The surface that this binder covered on RimM, a bacterial ribosome maturation factor, was a patch of largely hydrophobic strands bordered by loops and acidic side chains. The binder was a helical miniprotein of 76 residues. Every structure and change in binding described here came from computational assessment of predicted interfaces, and none was measured.

Target sequence: MKTKLFAIAKITKATGLKGAVGVRPLIRQFEDYVKNDLFVGFDPNLTSDVKLANKYGTEKKPQFHFEGFDSRDEAESMIGKTLFASITDKDPINLISPELIGSSVVTVSSDFVGKLVEMISLPNHEVYVISNNGKEVLIPVVPEFIHSVDIADKVISISPVEGLLD

Starting binder: MSEEERKKEKVLKLLEEMKKNAEKFLEYAKRAVEEVKKGGLSFEEVEKKARYLMYGLETFVLQQARIAGRIEEVLQ

At the start, the binder's second helix carried the interface. Its T59, L62 and Q63 gathered around the target's L138, with L62 also reaching I120, L122 and V127. At one end, binder Y52 and Y55 lay against target F145 and its neighbours, and E58 hydrogen-bonded to target H125. At the other, R66 formed salt bridges with target E118 and E136. Throughout, residues numbered above 100 belong to the target and the rest to the binder.

Next to the starting design, the Y52Q/Y55F/Q63F/R70A variant was predicted to bind far worse. It could not be placed reliably on the target, leaving no new contacts to inspect. Altering both tyrosines may have loosened their hold on the target's loops.

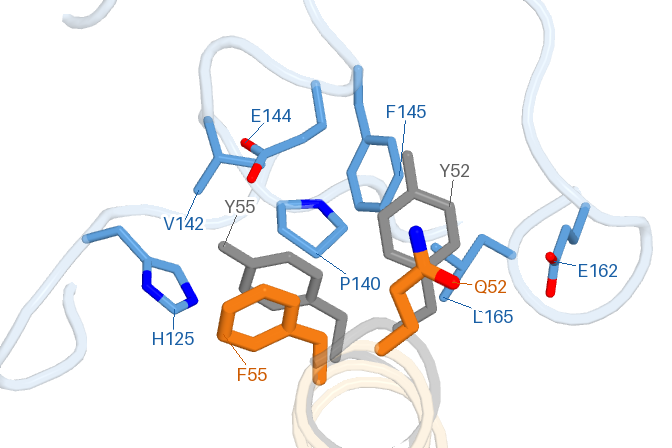
Y55F and Y52Q are laid onto the earlier pose near target H125, E144 and F145, with old side chains gray, new ones orange and target residues blue. Throughout, dashed lines are the polar contacts of just the one model drawn; a bond that most other predictions lack is treated as absent in the text.

Y28P/Y52R, compared with the start, was predicted to reduce affinity. The pose was again uncertain. Proline could have disrupted the first helix, while arginine removed a ring that had rested on target E144 and F145.

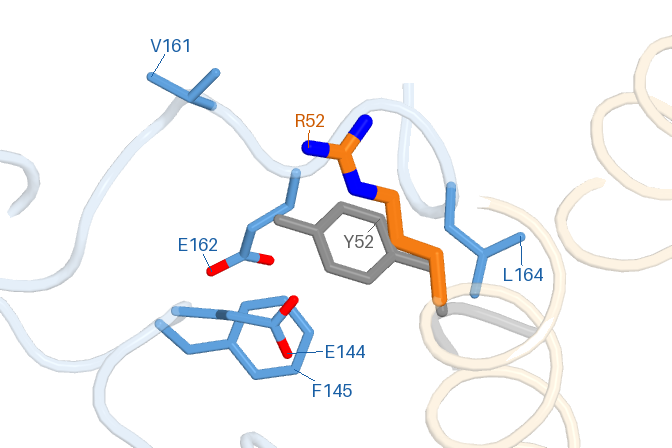
Y52R is shown beside target E144 and F145.

Introducing K20E/Q63H was expected to leave binding about the same. E20 gained a salt bridge to target K135, and H63 a hydrogen bond to the backbone of target E136. Binder E58 lost contact with L122, perhaps offsetting these gains, and the starting design was kept.

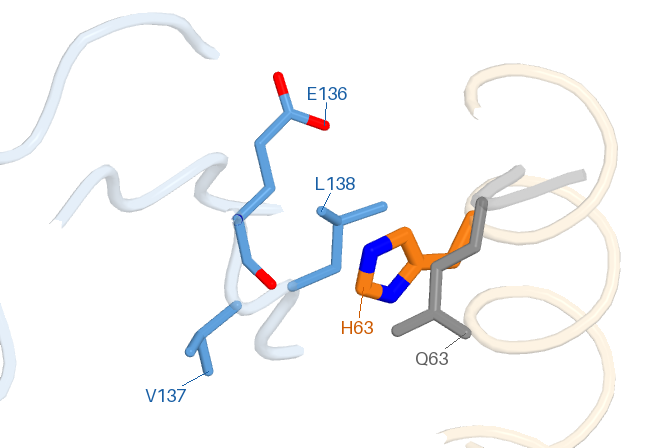
Q63H is shown against target E136, V137 and L138.

The K24F/Y55W/G56M/R66F variant bound worse than the start in the prediction, with no dependable pose. Phenylalanine could not reproduce the salt bridges of R66, and the added bulk at 55 and 56 may have crowded the interface.

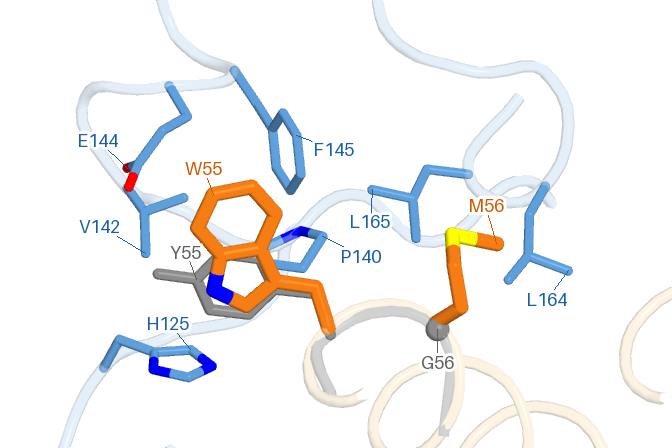
Y55W and G56M are overlaid on the earlier pose near target P140, F145 and L164.

F25P/Y55R was predicted to reduce affinity. No trustworthy pose emerged, but two causes were plausible: a proline within the first helix, and loss of the ring that had covered target P140 and V142.

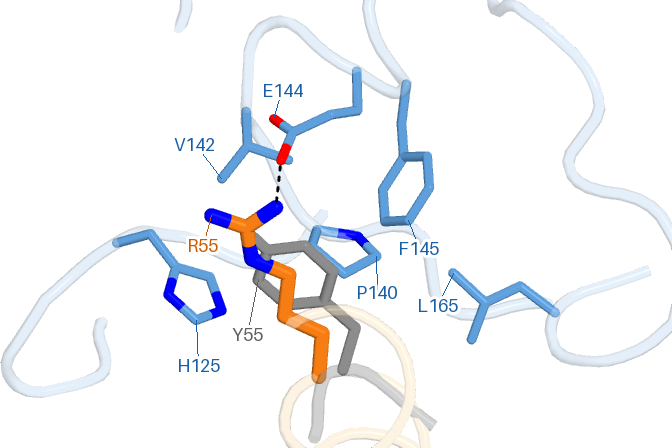
Y55R appears among target H125, P140 and V142.

Introducing K24M/R51E/T59V/R66V was expected to lower binding sharply. The placement was unresolved, though charge offered a possible explanation, since the variant removed the salt bridges of R66 and put a glutamate near target E144.

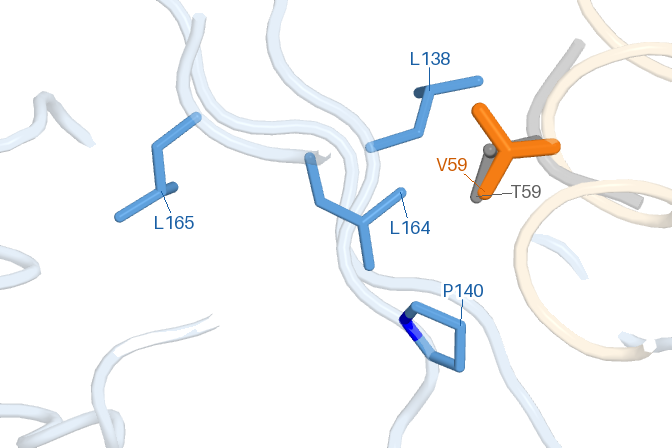
T59V is shown near target L138 and P140.

Next to the start, the Y52N/G56V variant was modelled to bind about equally well and was not retained. N52 still touched target E144, and V56 reached F145 and L164. Positions 52 and 55 both lost F145, however, suggesting that contacts had mostly been traded.

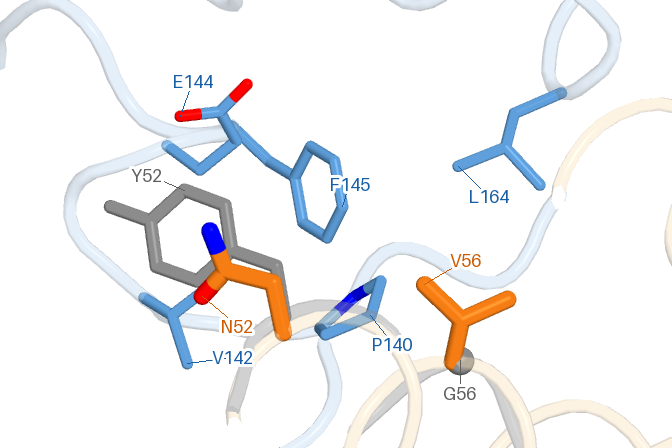
Y52N and G56V appear near target E144, F145 and L164, with the old binder laid onto the new pose.

R51G/Y52I/T59V/R66P was predicted to reduce affinity. V59 stayed against target L138 and P140, but the salt bridges from position 66 disappeared, I52 only grazed target V161, and Q63 left L138. Glycine and proline may also have destabilized the second helix.

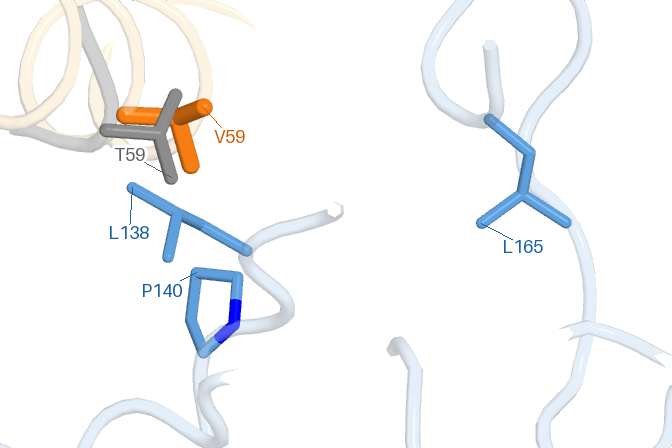
T59V is drawn with target L138, P140 and L165.

Introducing F25L/L62F was expected to lower binding, and gave no reliable pose. L62 had nestled among four aliphatic target side chains, where a larger, flat ring may have fitted poorly, although F25L could also have contributed.

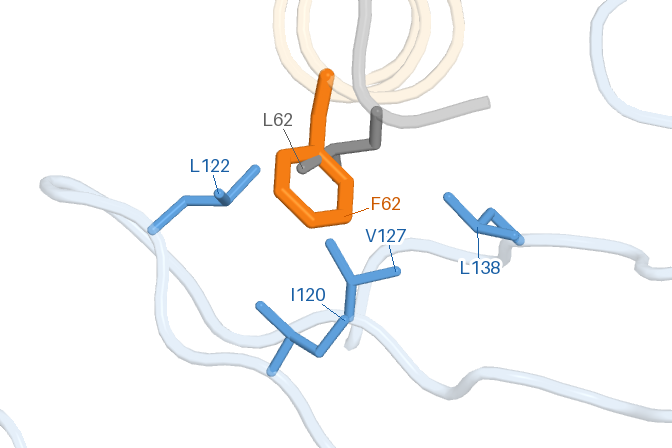
L62F sits among target I120, L122, V127 and L138.

The E58F/R70I variant was computed to bind worse than the start. Its position on the target was uncertain, but phenylalanine could not keep the hydrogen bond from E58 to target H125, and isoleucine removed a positive charge near an acidic edge.

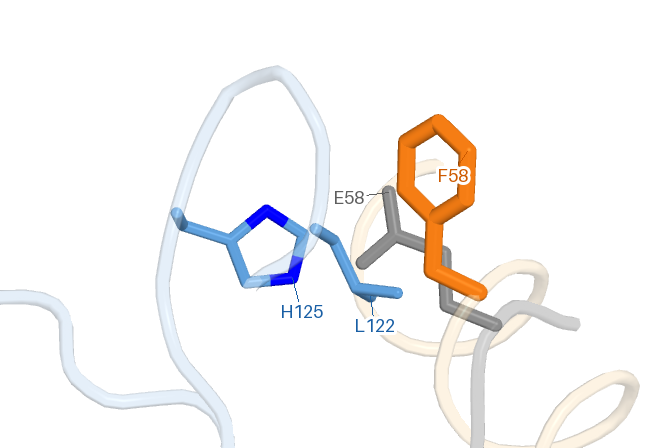
E58F is shown beside target L122 and H125.

K24N/G56A/Q63H/E72K was predicted to enhance affinity, and became the best design so far. The binder shifted and engaged its first helix: N24 met target G163, while Y28 hydrogen-bonded to E144 and lay against F145 and V161. Binder Y52 and Y55 gave up F145. H63 kept the contact with target L138, A56 only brushed the surface, and K72 made no lasting contact. The broader footprint probably helped, but no single replacement could be credited.

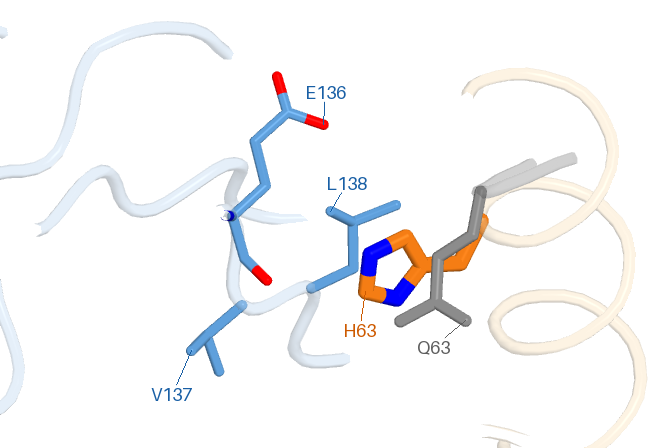
Q63H appears alongside target E136, V137 and L138.

Introducing F25H/Y55R/L62M/H63S into that new design was expected to lower binding greatly. No pose could be trusted. Three side chains that had rested on the target changed together, including two on L138, which may have undone the central packing.

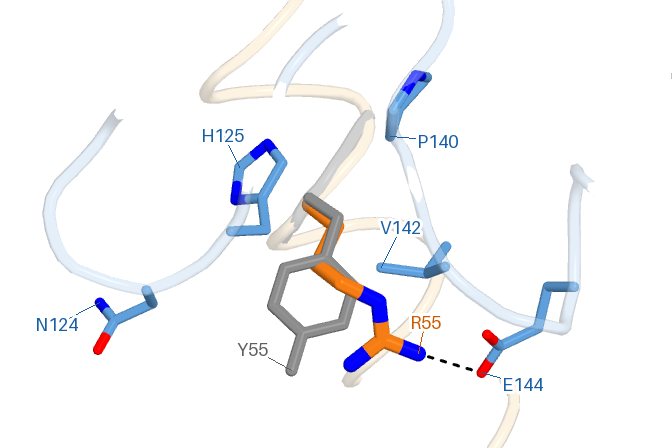
Y55R is drawn near target H125, P140 and V142.

Next to the best design so far, the Y52N/R70K variant was predicted to bind better, and both replacements were carried forward. Where R70 had only skimmed target E136, K70 formed a salt bridge. N52 kept target E144 but released V142, and Y28 lost its hydrogen bond. The new charge pair was a plausible source of the gain, though it was not tested alone.

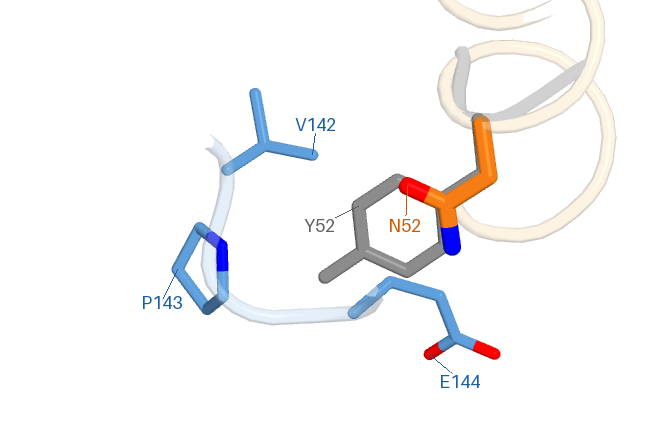
Y52N is shown by target V142, P143 and E144.

T59V/K70R, compared with this updated design, was predicted to reduce affinity. R70 preserved the salt bridge to target E136, which pointed toward position 59. Threonine there had hydrogen-bonded to target H125, whereas valine, similar in shape but lacking the hydroxyl, could not. Binder N24 also lost target G163, and Y28 lost F145 and L164.

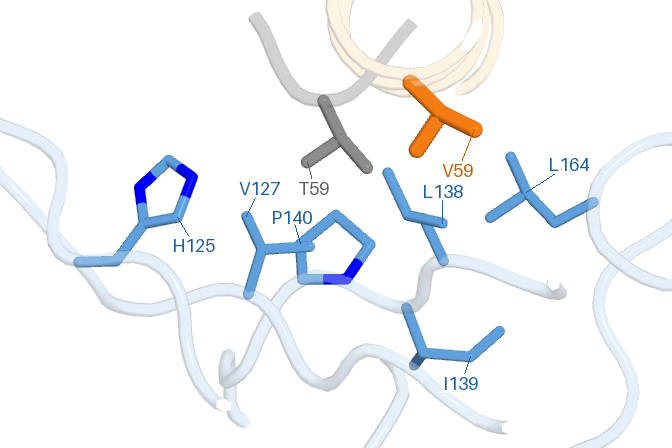
T59V lies among target H125, V127, L138 and P140.

Introducing K20E/R31K was expected to leave binding essentially intact, and neither replacement was kept. K31 paired with target E162 just as arginine had. E20 gained a salt bridge to target K135 but sat near the negative D166, so attraction and repulsion may have cancelled.

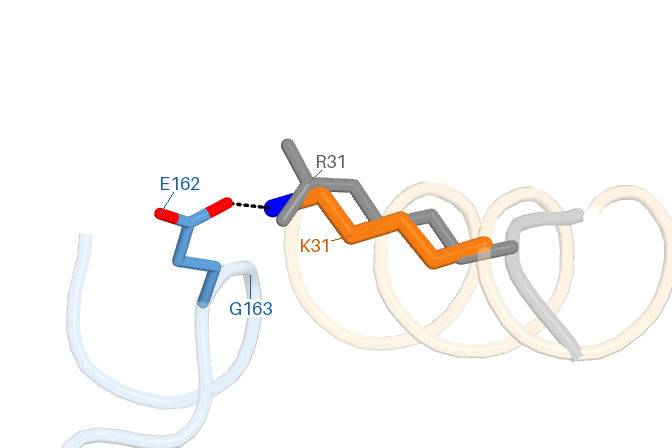
R31K is shown beside target E162 and G163.

Next to the best design so far, the N24E/K48L/E58D/L62A variant was modelled to bind far worse, without a credible pose. Alanine at 62 probably left the hydrophobic patch underfilled, and the shorter aspartate at 58 may have fallen short of target H125.

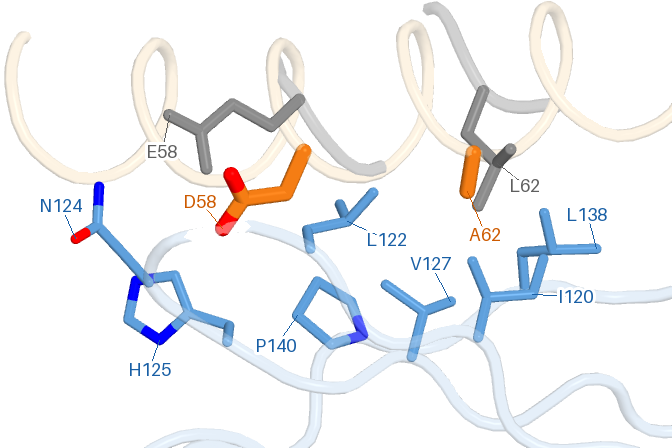
L62A and E58D appear with target I120, L122, H125, V127 and L138.

N24W/A65K was predicted to enhance affinity, and both replacements were adopted. N24 had rested only on target G163, whereas tryptophan also spread across F145, V161 and L164 and hydrogen-bonded to the backbone of E162. Binder Y28 regained its bond to E144 but left L164, and Y55 left P140. Since K65 had no persistent target contact, W24 was the likelier contributor.

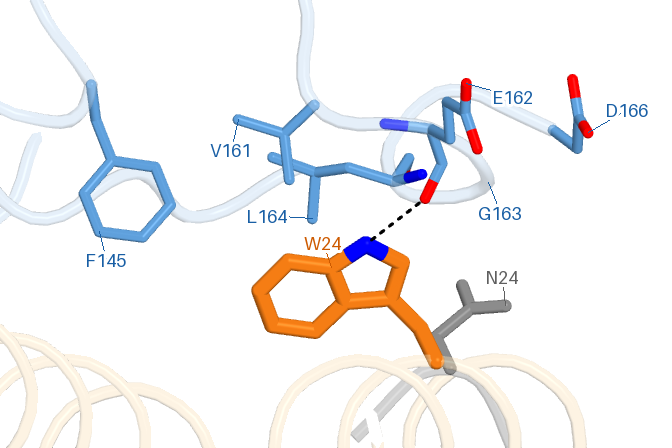
N24W is shown among target F145, V161, E162, G163 and L164.

Introducing K20L/R31H/L62F/R66K into that design was expected to lower binding. F62 lost target V127, H31 lost E162, and K66 bridged only to E136, where arginine's broader charged group had also reached E118. W24 lost its backbone hydrogen bond as well, so the cost may have been spread over both helices.

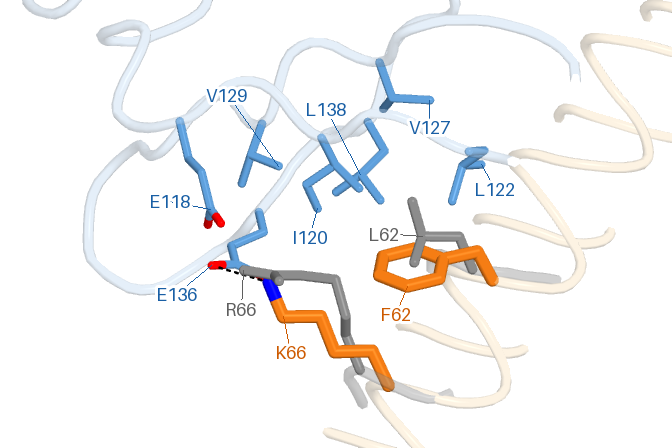
L62F and R66K are drawn with target E118, I120, V127, E136 and L138.

The best design overall was therefore the one produced by N24W/A65K. It differed from the start by K24W/Y52N/G56A/Q63H/A65K/R70K/E72K and was predicted to bind far better, with a confidently modelled interface.

Final binder: MSEEERKKEKVLKLLEEMKKNAEWFLEYAKRAVEEVKKGGLSFEEVEKKARNLMYALETFVLHQKRIAGKIKEVLQ

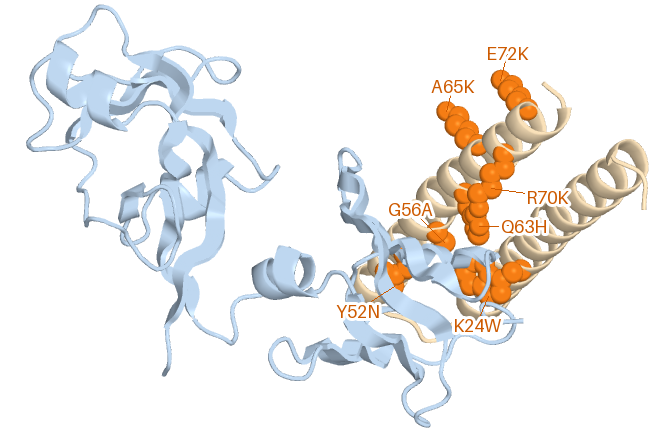
The whole final complex is shown with the target pale blue, the binder pale orange and side chains that differ from the start as orange spheres.

The predictions favored a binder that used both helices. Over the target's hydrophobic strands, they preferred leucine at 62 and threonine at 59, which joined E58 in hydrogen-bonding to target H125. Against the loops, they favored aromatic side chains at 24, 28 and 55, with room for a smaller asparagine at 52. Along the acidic edge, they favored arginine at 66 to span target E118 and E136 and a positive charge at 70, with histidine at 63 touching L138 and bonding to the E136 backbone.

The changes to avoid were prolines in the helices, valine at 59, and replacements of Y55, E58, L62 or R66. Every variant containing one was predicted to bind worse, although each came with other replacements, so their individual costs remained inferences.